# Mutating a nanobody against arsenate reductase

The target was bacterial arsenate reductase: MTELTIFHNPRCSKSRQTLQLLTDKDLSPVVFEYLKTPPTVEELRNILNLLGFDDARQLMRKKEAEYKELELDNSALSQDDLIKAMVETPKLIERPIVINNGQARIGRPPESVLEIL

The starting nanobody, numbered sequentially along its chain, was: QVQLVETGGGLVQPGGSLRLSCTASGFTFSSYVLHWVRQAPGKGLEWLSGIFNKFYLAFYADSVKGRFTISRDNAKNTLYLQMNSLQPDDTAVYFCAKRVNPSSSGGDYYWGQGTQVTVSS

Backbone model:
Amino acid sequence: MTELTIFHNPRCSKSRQTLQLLTDKDLSPVVFEYLKTPPTVEELRNILNLLGFDDARQLMRKKEAEYKELELDNSALSQDDLIKAMVETPKLIERPIVINNGQARIGRPPESVLEIL
Amino acid sequence: QVQLVETGGGLVQPGGSLRLSCTASGFTFSSYVLHWVRQAPGKGLEWLSGIFNKFYLAFYADSVKGRFTISRDNAKNTLYLQMNSLQPDDTAVYFCAKRVNPSSSGGDYYWGQGTQVTVSS
């Protein structure tokens, strides 16, 4: 993705606040609702790389029931296995994620995304 | 009480195939990840594969990826491992396993007596 994009969950306050921050600066991000249309394995791999994460668990919401139910703490799981789990269960994915010009930030706090504008 | 009983092991020539079965009781089978692990002579336990009922997600160790297939039949409370392209270093006792408490990190497992697989010419 070469244009400003936000991985957005409208039900998440941090995701709404981050989107508002971008629109307040007169930016028009591509809004990607990842719960409706999950990212591909390749897209998640790219996002992990742009975030500087070498363990996919760094992008996961570990308090979700699904993290425990799928036993994603199992150290024998490969990075590809963890990425597949996020594709199949997209609520595991931490949000919002803002991507711009080959860089990415998680909007927690929302202001962190200003670093890549 | 949780019981896991592995069957289907045996002697097979290199390149051969076997299908292992694990019959489970004492818990709601469909609610848990089920695993296959093995222990080669003089070695520690090696995790091979796990399968979750929700979404039928299956995970594999790199050592068996592409050769082994995990599956489950929730109506029969049975876990399977189809093993193809077997080699001598696949020789081991094979166990099915269930985590005692999925919410606990580093938790204990229930497992059965195991079934011996020997790959030899």

All the structures and binding outcomes here came from a model; none was measured.

## L57I+S104G

The binder's Leu57, in CDR2, rested against target Glu88, while Ser104, in CDR3, grazed target Asp73. With L57I+S104G, predicted affinity was essentially unchanged, so the starting design remained the template, our best design so far. Ile57 kept Glu88 and reached target Leu70, and Gly104 made no lasting contact. Leucine and isoleucine are similarly sized and hydrophobic, which probably made that exchange easy to accommodate.

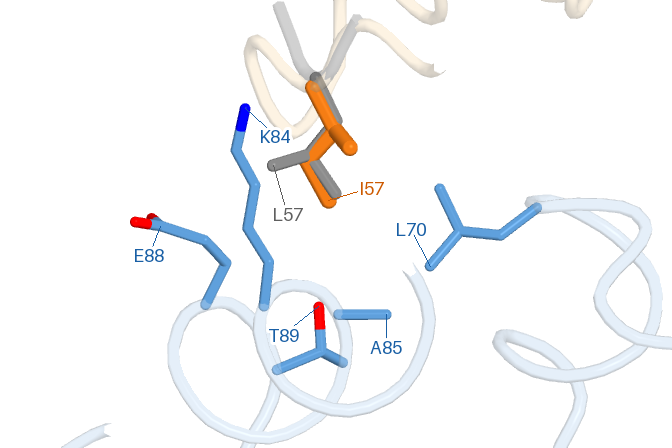
L57I is shown with the old side chain in gray, the new one in orange, and target residues, including Leu70 and Glu88, in blue. Only one of the repeated predictions is pictured each time, with dashes for its possible hydrogen bonds; a bond that most other predictions lack is treated as absent in the text.

## L57R+S104N+Y109H

This candidate changed the same two residues along with CDR3's Tyr109, which brushed target Glu71. It was less likely to bind, by the model, and had no reliable pose. Arginine at 57 may have suited the surface less than a compact hydrophobic group, but the mutations were not tested separately.

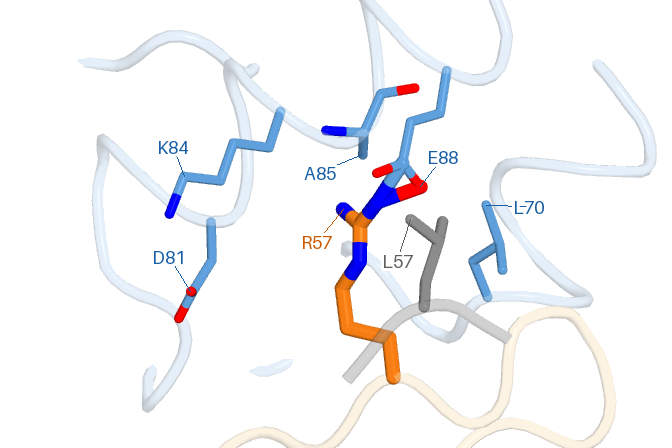
L57R is shown near target Leu70, Asp81, Lys84 and Glu88.

## K54N+L57R+S104R

In CDR2, Lys54 formed a salt bridge with target Glu66. It became asparagine, while arginines replaced Leu57, beside target Glu88, and Ser104, near target Asp73. The result was a predicted loss, with no trustworthy placement of the binder. Extra positive charge was apparently not enough for this acidic surface, and removing the salt bridge may have contributed.

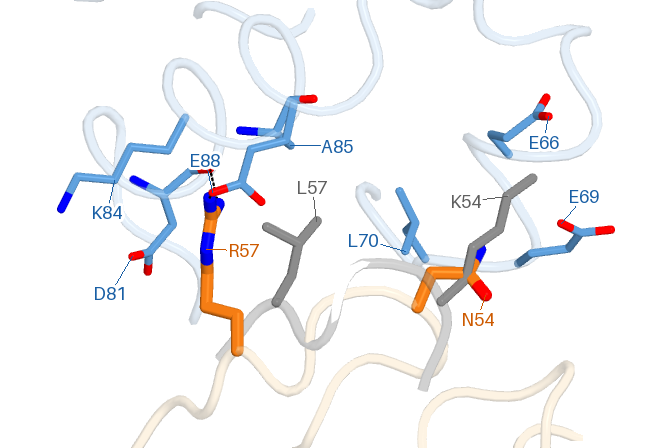
L57R and K54N appear with target residues including Glu66, Lys84 and Glu88.

## F52N

Phe52 of CDR2 lay against target Leu70, and here it alone was mutated. Predicted affinity fell. The model could not settle on a bound arrangement, plausibly because a small polar amide is a poor replacement for a ring covering a hydrophobic leucine.

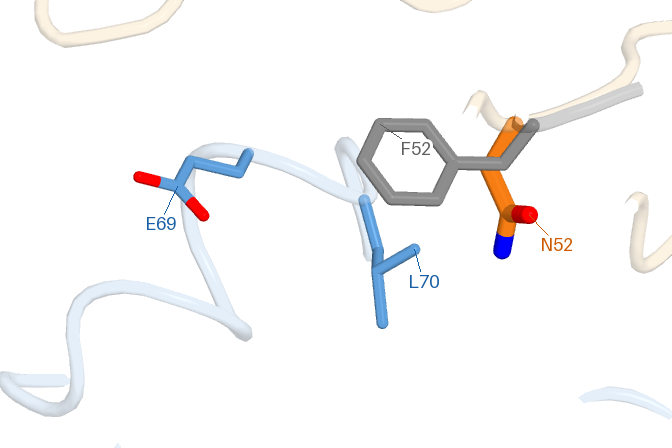
F52N is drawn beside target Glu69 and Leu70.

## K54R

K54R kept the positive charge of the binder lysine that paired with target Glu66. The candidate came out less likely to bind, by the model, and its pose was uncertain. That suggested charge was not the whole story at 54: arginine's broader, flat tip needs a different geometry from lysine's amine.

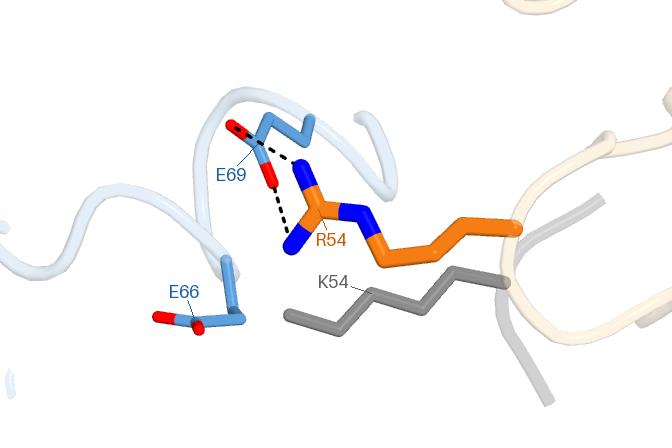
K54R is shown with target Glu66 and Glu69.

## S30D

Ser30, in CDR1, had no persistent contact with the target. Changing it to aspartate brought a predicted gain, and S30D entered the template. Asp30 made no lasting contact either, although the binder's Leu57 now also leaned on target Lys84. An indirect effect on the loops was possible, but the contacts did not reveal a mechanism.

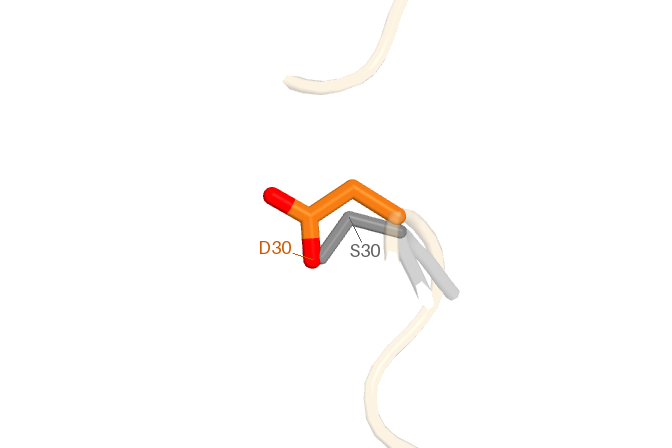
S30D is shown with no target residue close enough to draw.

## F52W+R99K

This candidate enlarged the binder's Phe52, beside target Leu70, and replaced CDR3's Arg99, which lay along target Glu71 and formed salt bridges with it and Asp73. Predicted affinity was lower than the template's. No dependable pose emerged. Tryptophan may have crowded the site, or lysine may have failed to reproduce arginine's bridges in this setting.

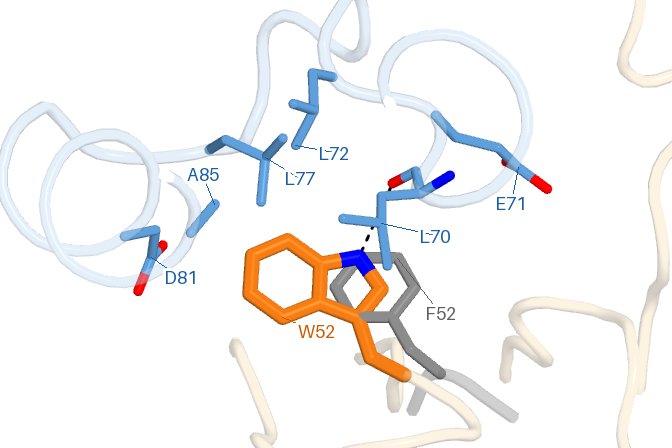
F52W appears among target residues including Leu70, Leu72 and Leu77.

## F52I+L57I

Isoleucine replaced both the binder's Phe52, on target Leu70, and its Leu57, on target Lys84 and Glu88. The model rated this candidate more likely to bind, and both mutations were carried forward.

The nanobody shifted on the target. Ile52 only skimmed target Leu70, Leu72 and Leu77, while Ile57 sat against target Asp81 and Lys84. The binder's Phe55 moved onto Leu70, and its Phe59 traded Asp81 for target Asn74 and Ala76. Framework Trp47 let go of Leu77, and the binder's Ala58 lost a backbone hydrogen bond to Lys84. Because L57I had appeared in a neutral candidate earlier, the smaller residue at 52 may have permitted this new seating, though it was never tested alone.

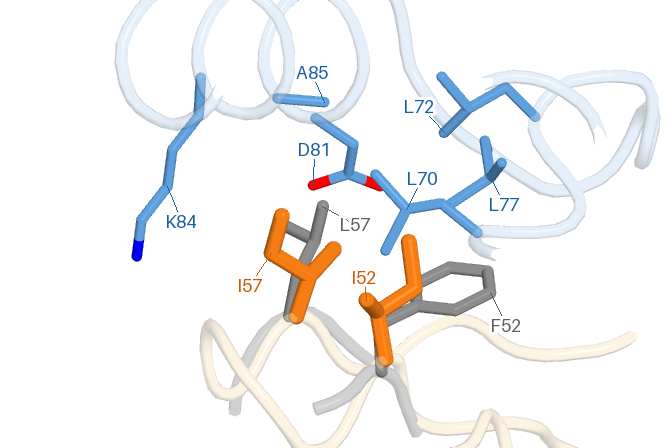
L57I and F52I are shown near target Leu70, Leu77, Asp81 and Lys84, with the old binder laid onto the new pose.

## G107N+Y109W

In the template's new pose, neither Gly107 nor Tyr109 of CDR3 touched the target consistently. Mutating them together raised predicted affinity, and this candidate became the template. Asn107 and Trp109 also stayed off the interface, so contacts did not explain the gain. Replacing a flexible glycine might have steadied the loop.

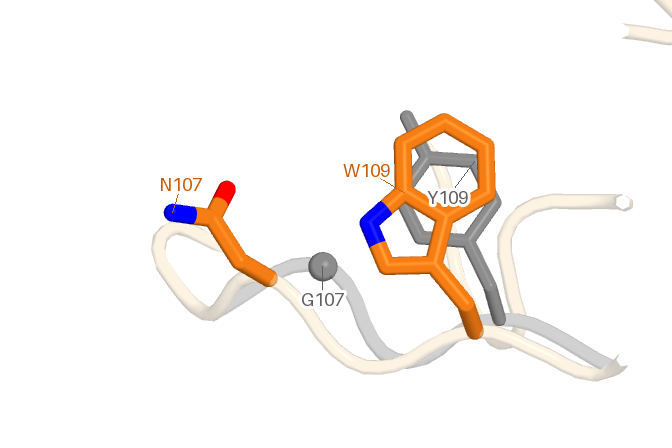
Y109W and G107N are shown with no target residue near enough to include.

## R99L+P102S+S103Y

Along CDR3, Arg99 touched target Glu71, Pro102 touched target Glu69, and Ser103 touched target Lys68. Replacing all three produced a large predicted loss, and the binder could no longer be placed with confidence. The loop had given up a positive charge beside acidic residues, lost proline's rigidity and taken on a bulky ring. Any of these could have been responsible.

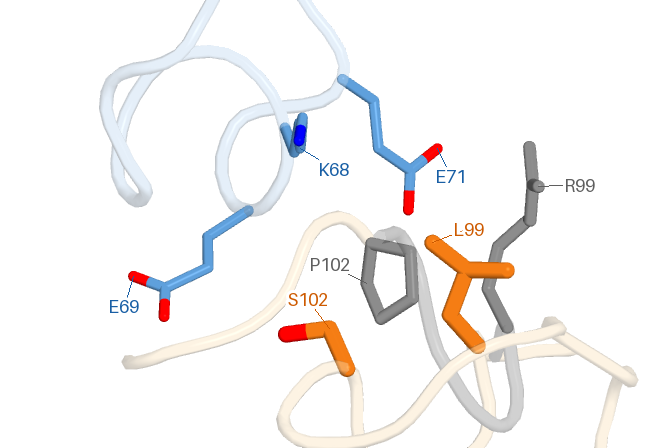
P102S and R99L appear with target Lys68, Glu69 and Glu71, the candidate laid onto the earlier design's pose.

## K54T

By now, the binder's Lys54 had no regular partner on the target. With threonine in its place, predicted affinity was far lower. Thr54 picked up target Glu88, but the neighboring Phe55 came off target Leu70. The branched threonine may have reshaped CDR2, sacrificing a valuable hydrophobic contact for a less useful one.

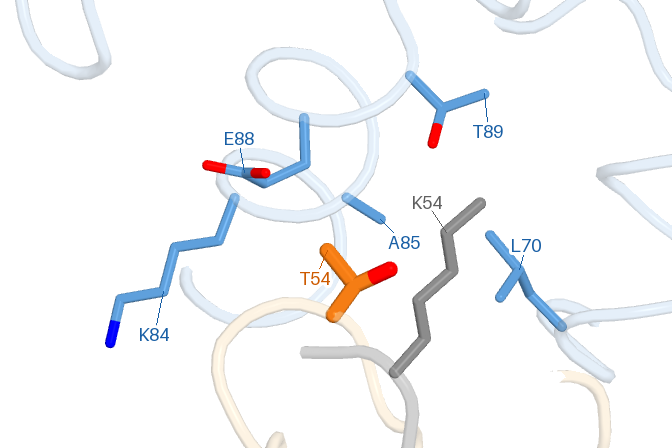
K54T is shown near target Leu70, Glu88 and Thr89.

## Y56S+R99K+S103R

CDR2's Tyr56 had no sustained contact, while CDR3's Arg99 and Ser103 rested on target Glu71 and Lys68, respectively. The combined mutations gave a predicted gain, and all three joined the template. Ser56 stayed off the target and Lys99 kept Glu71. Arg103 lay against target Ala65 and Glu69, forming a salt bridge with the latter. A long, positive side chain reaching an acidic helix was the most visible explanation, although its contribution was not isolated.

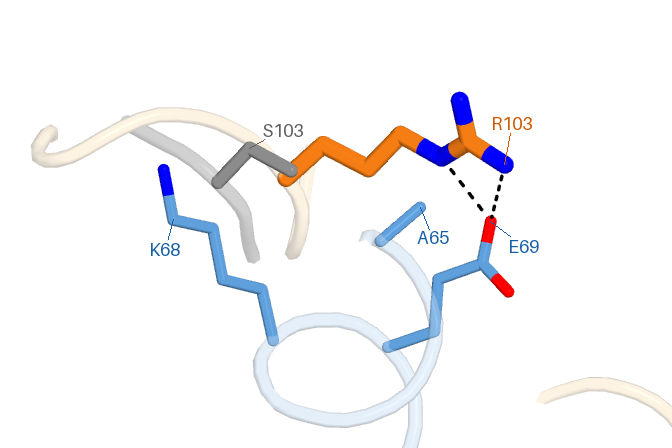
S103R is drawn with target Ala65, Lys68 and Glu69.

## V33I+F55I

Val33 in CDR1 covered target Leu70 and Glu71, and Phe55 in CDR2 spanned target Leu70 and Glu88. With isoleucine at both, the candidate was much less likely to bind, by the model.

Ile33 kept valine's partners. Ile55 left Leu70 and lay against target Ala85 and Glu88, and its backbone and that of Ser56 hydrogen-bonded to target Lys84. The binder's Lys54 moved onto Leu70, while its Pro102 lost target Glu69 and its Arg103 lost target Ala65. The new hydrogen bonds apparently could not make up for the missing ring and a looser CDR3.

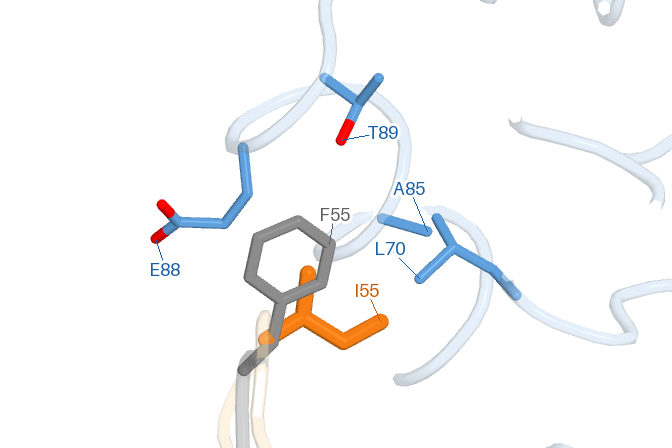
F55I is shown beside target Leu70, Ala85, Glu88 and Thr89.

## I52Y+F55T+R103S

Here the mutations fell on the binder's Ile52, lightly touching the target's leucine cluster; Phe55, on target Leu70 and Glu88; and Arg103, on target Ala65 and Glu69. Predicted affinity dropped sharply, and no convincing pose remained. Returning bulk to 52 while removing both the ring at 55 and the salt bridge at 103 plausibly disturbed several parts of the interface at once.

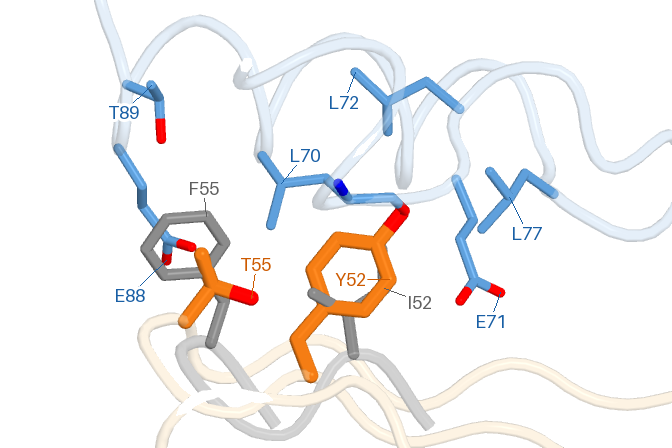
I52Y and F55T appear with target residues including Leu70, Leu72, Leu77 and Glu88.

## V33Y+I52M+F55Y

The binder's Val33, Ile52 and Phe55 all bordered target Leu70, with Ile52 making only glancing contact. Exchanging them for longer side chains led to a large predicted loss.

The pose moved. Tyr33 retained target Leu70 and Glu71, and Met52 turned to target Glu69. Tyr55 contacted target Glu66, Glu69, Leu70 and Thr89 and hydrogen-bonded to Glu69, which also formed a salt bridge with binder Lys54. Meanwhile, binder Ile57 exchanged target Asp81 for Glu88, and binder Phe59 left target Asn74 and Ala76 for Leu72. The added bulk probably forced a poorer seating, despite the new polar contacts.

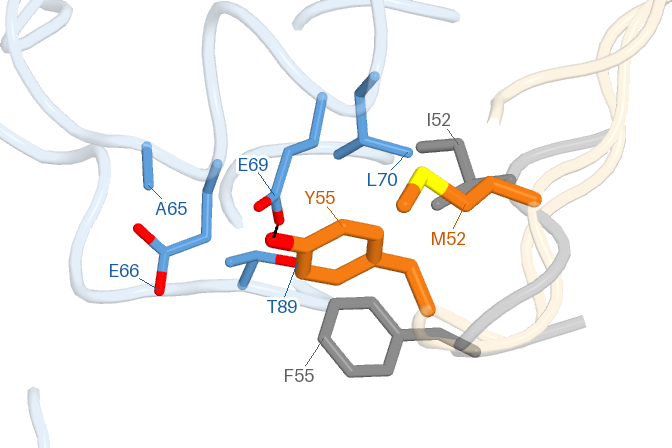
F55Y and I52M are shown near target Glu66, Glu69, Leu70 and Thr89, with the old binder laid onto the new pose.

## H35Y+F55H

CDR1's His35 hydrogen-bonded to target Glu71, and the binder's Phe55 lay across target Leu70 and Glu88. After H35Y+F55H, predicted affinity was far below the template's. Tyr35 still bonded to Glu71 and also pressed against it, while His55 kept phenylalanine's partners and added a hydrogen bond to target Thr89. Binder Ile57 gained target Ala85 and binder Pro102 gained Glu71, but framework Trp47 lost target Ala76. These contacts did not readily explain so large a loss. Perhaps histidine was too polar for Leu70, or tyrosine too bulky at 35.

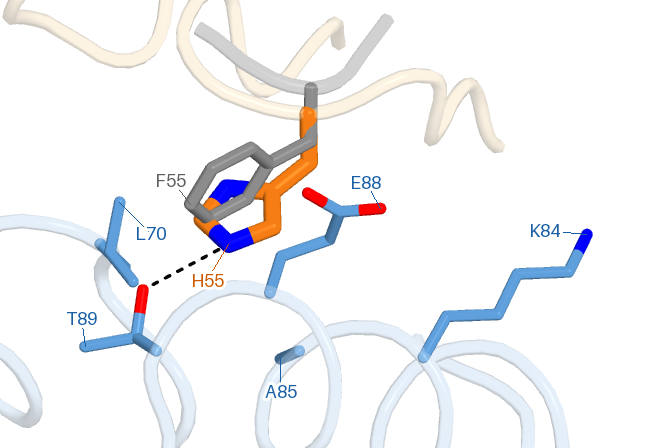
F55H is drawn near target Leu70, Glu88 and Thr89.

## S30D+F52I+Y56S+L57I+R99K+S103R+G107N+Y109W

The best design overall was the template established by Y56S+R99K+S103R. It was far more likely to bind than the starting nanobody, by the model, though confidence in its predicted interface was only moderate.

Its sequence was: QVQLVETGGGLVQPGGSLRLSCTASGFTFDSYVLHWVRQAPGKGLEWLSGIINKFSIAFYADSVKGRFTISRDNAKNTLYLQMNSLQPDDTAVYFCAKKVNPRSSGNDWYWGQGTQVTVSS

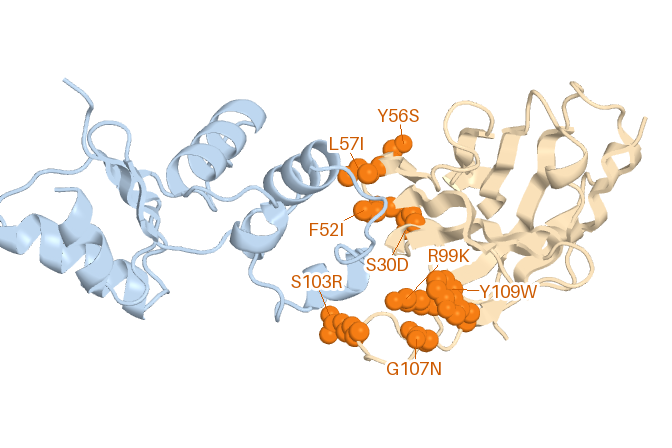
The whole complex is shown with the target in pale blue, the binder in pale orange, and side chains that differ from the start as orange spheres.

So what did this target want? The predictions favored hydrophobic cover over its Leu70, supplied by the binder's Val33 and Phe55, with a compact Ile52 nearby. Binder Ile57 rested on target Asp81 and Lys84, while the binder's aromatic Trp47 and Phe59 met the target loop around Ala76. At the acidic edge, the favored design offered target Glu71 a hydrogen bond from His35 and the long side chain of Lys99, and met target Glu69 with Pro102 and a positive Arg103. The binder's Asp30, Asn107 and Trp109 accompanied predicted gains without steady contacts.

The predictions argued against asparagine at binder position 52, and against arginine or threonine in place of Lys54. Tryptophan or tyrosine at 52, arginine at 57, larger residues at 33 or 35, and every replacement of Phe55 also came with predicted losses, though always alongside other mutations. Overall, the model favored preserving the hydrophobic fit around target Leu70 over adding polar contacts that disturbed it.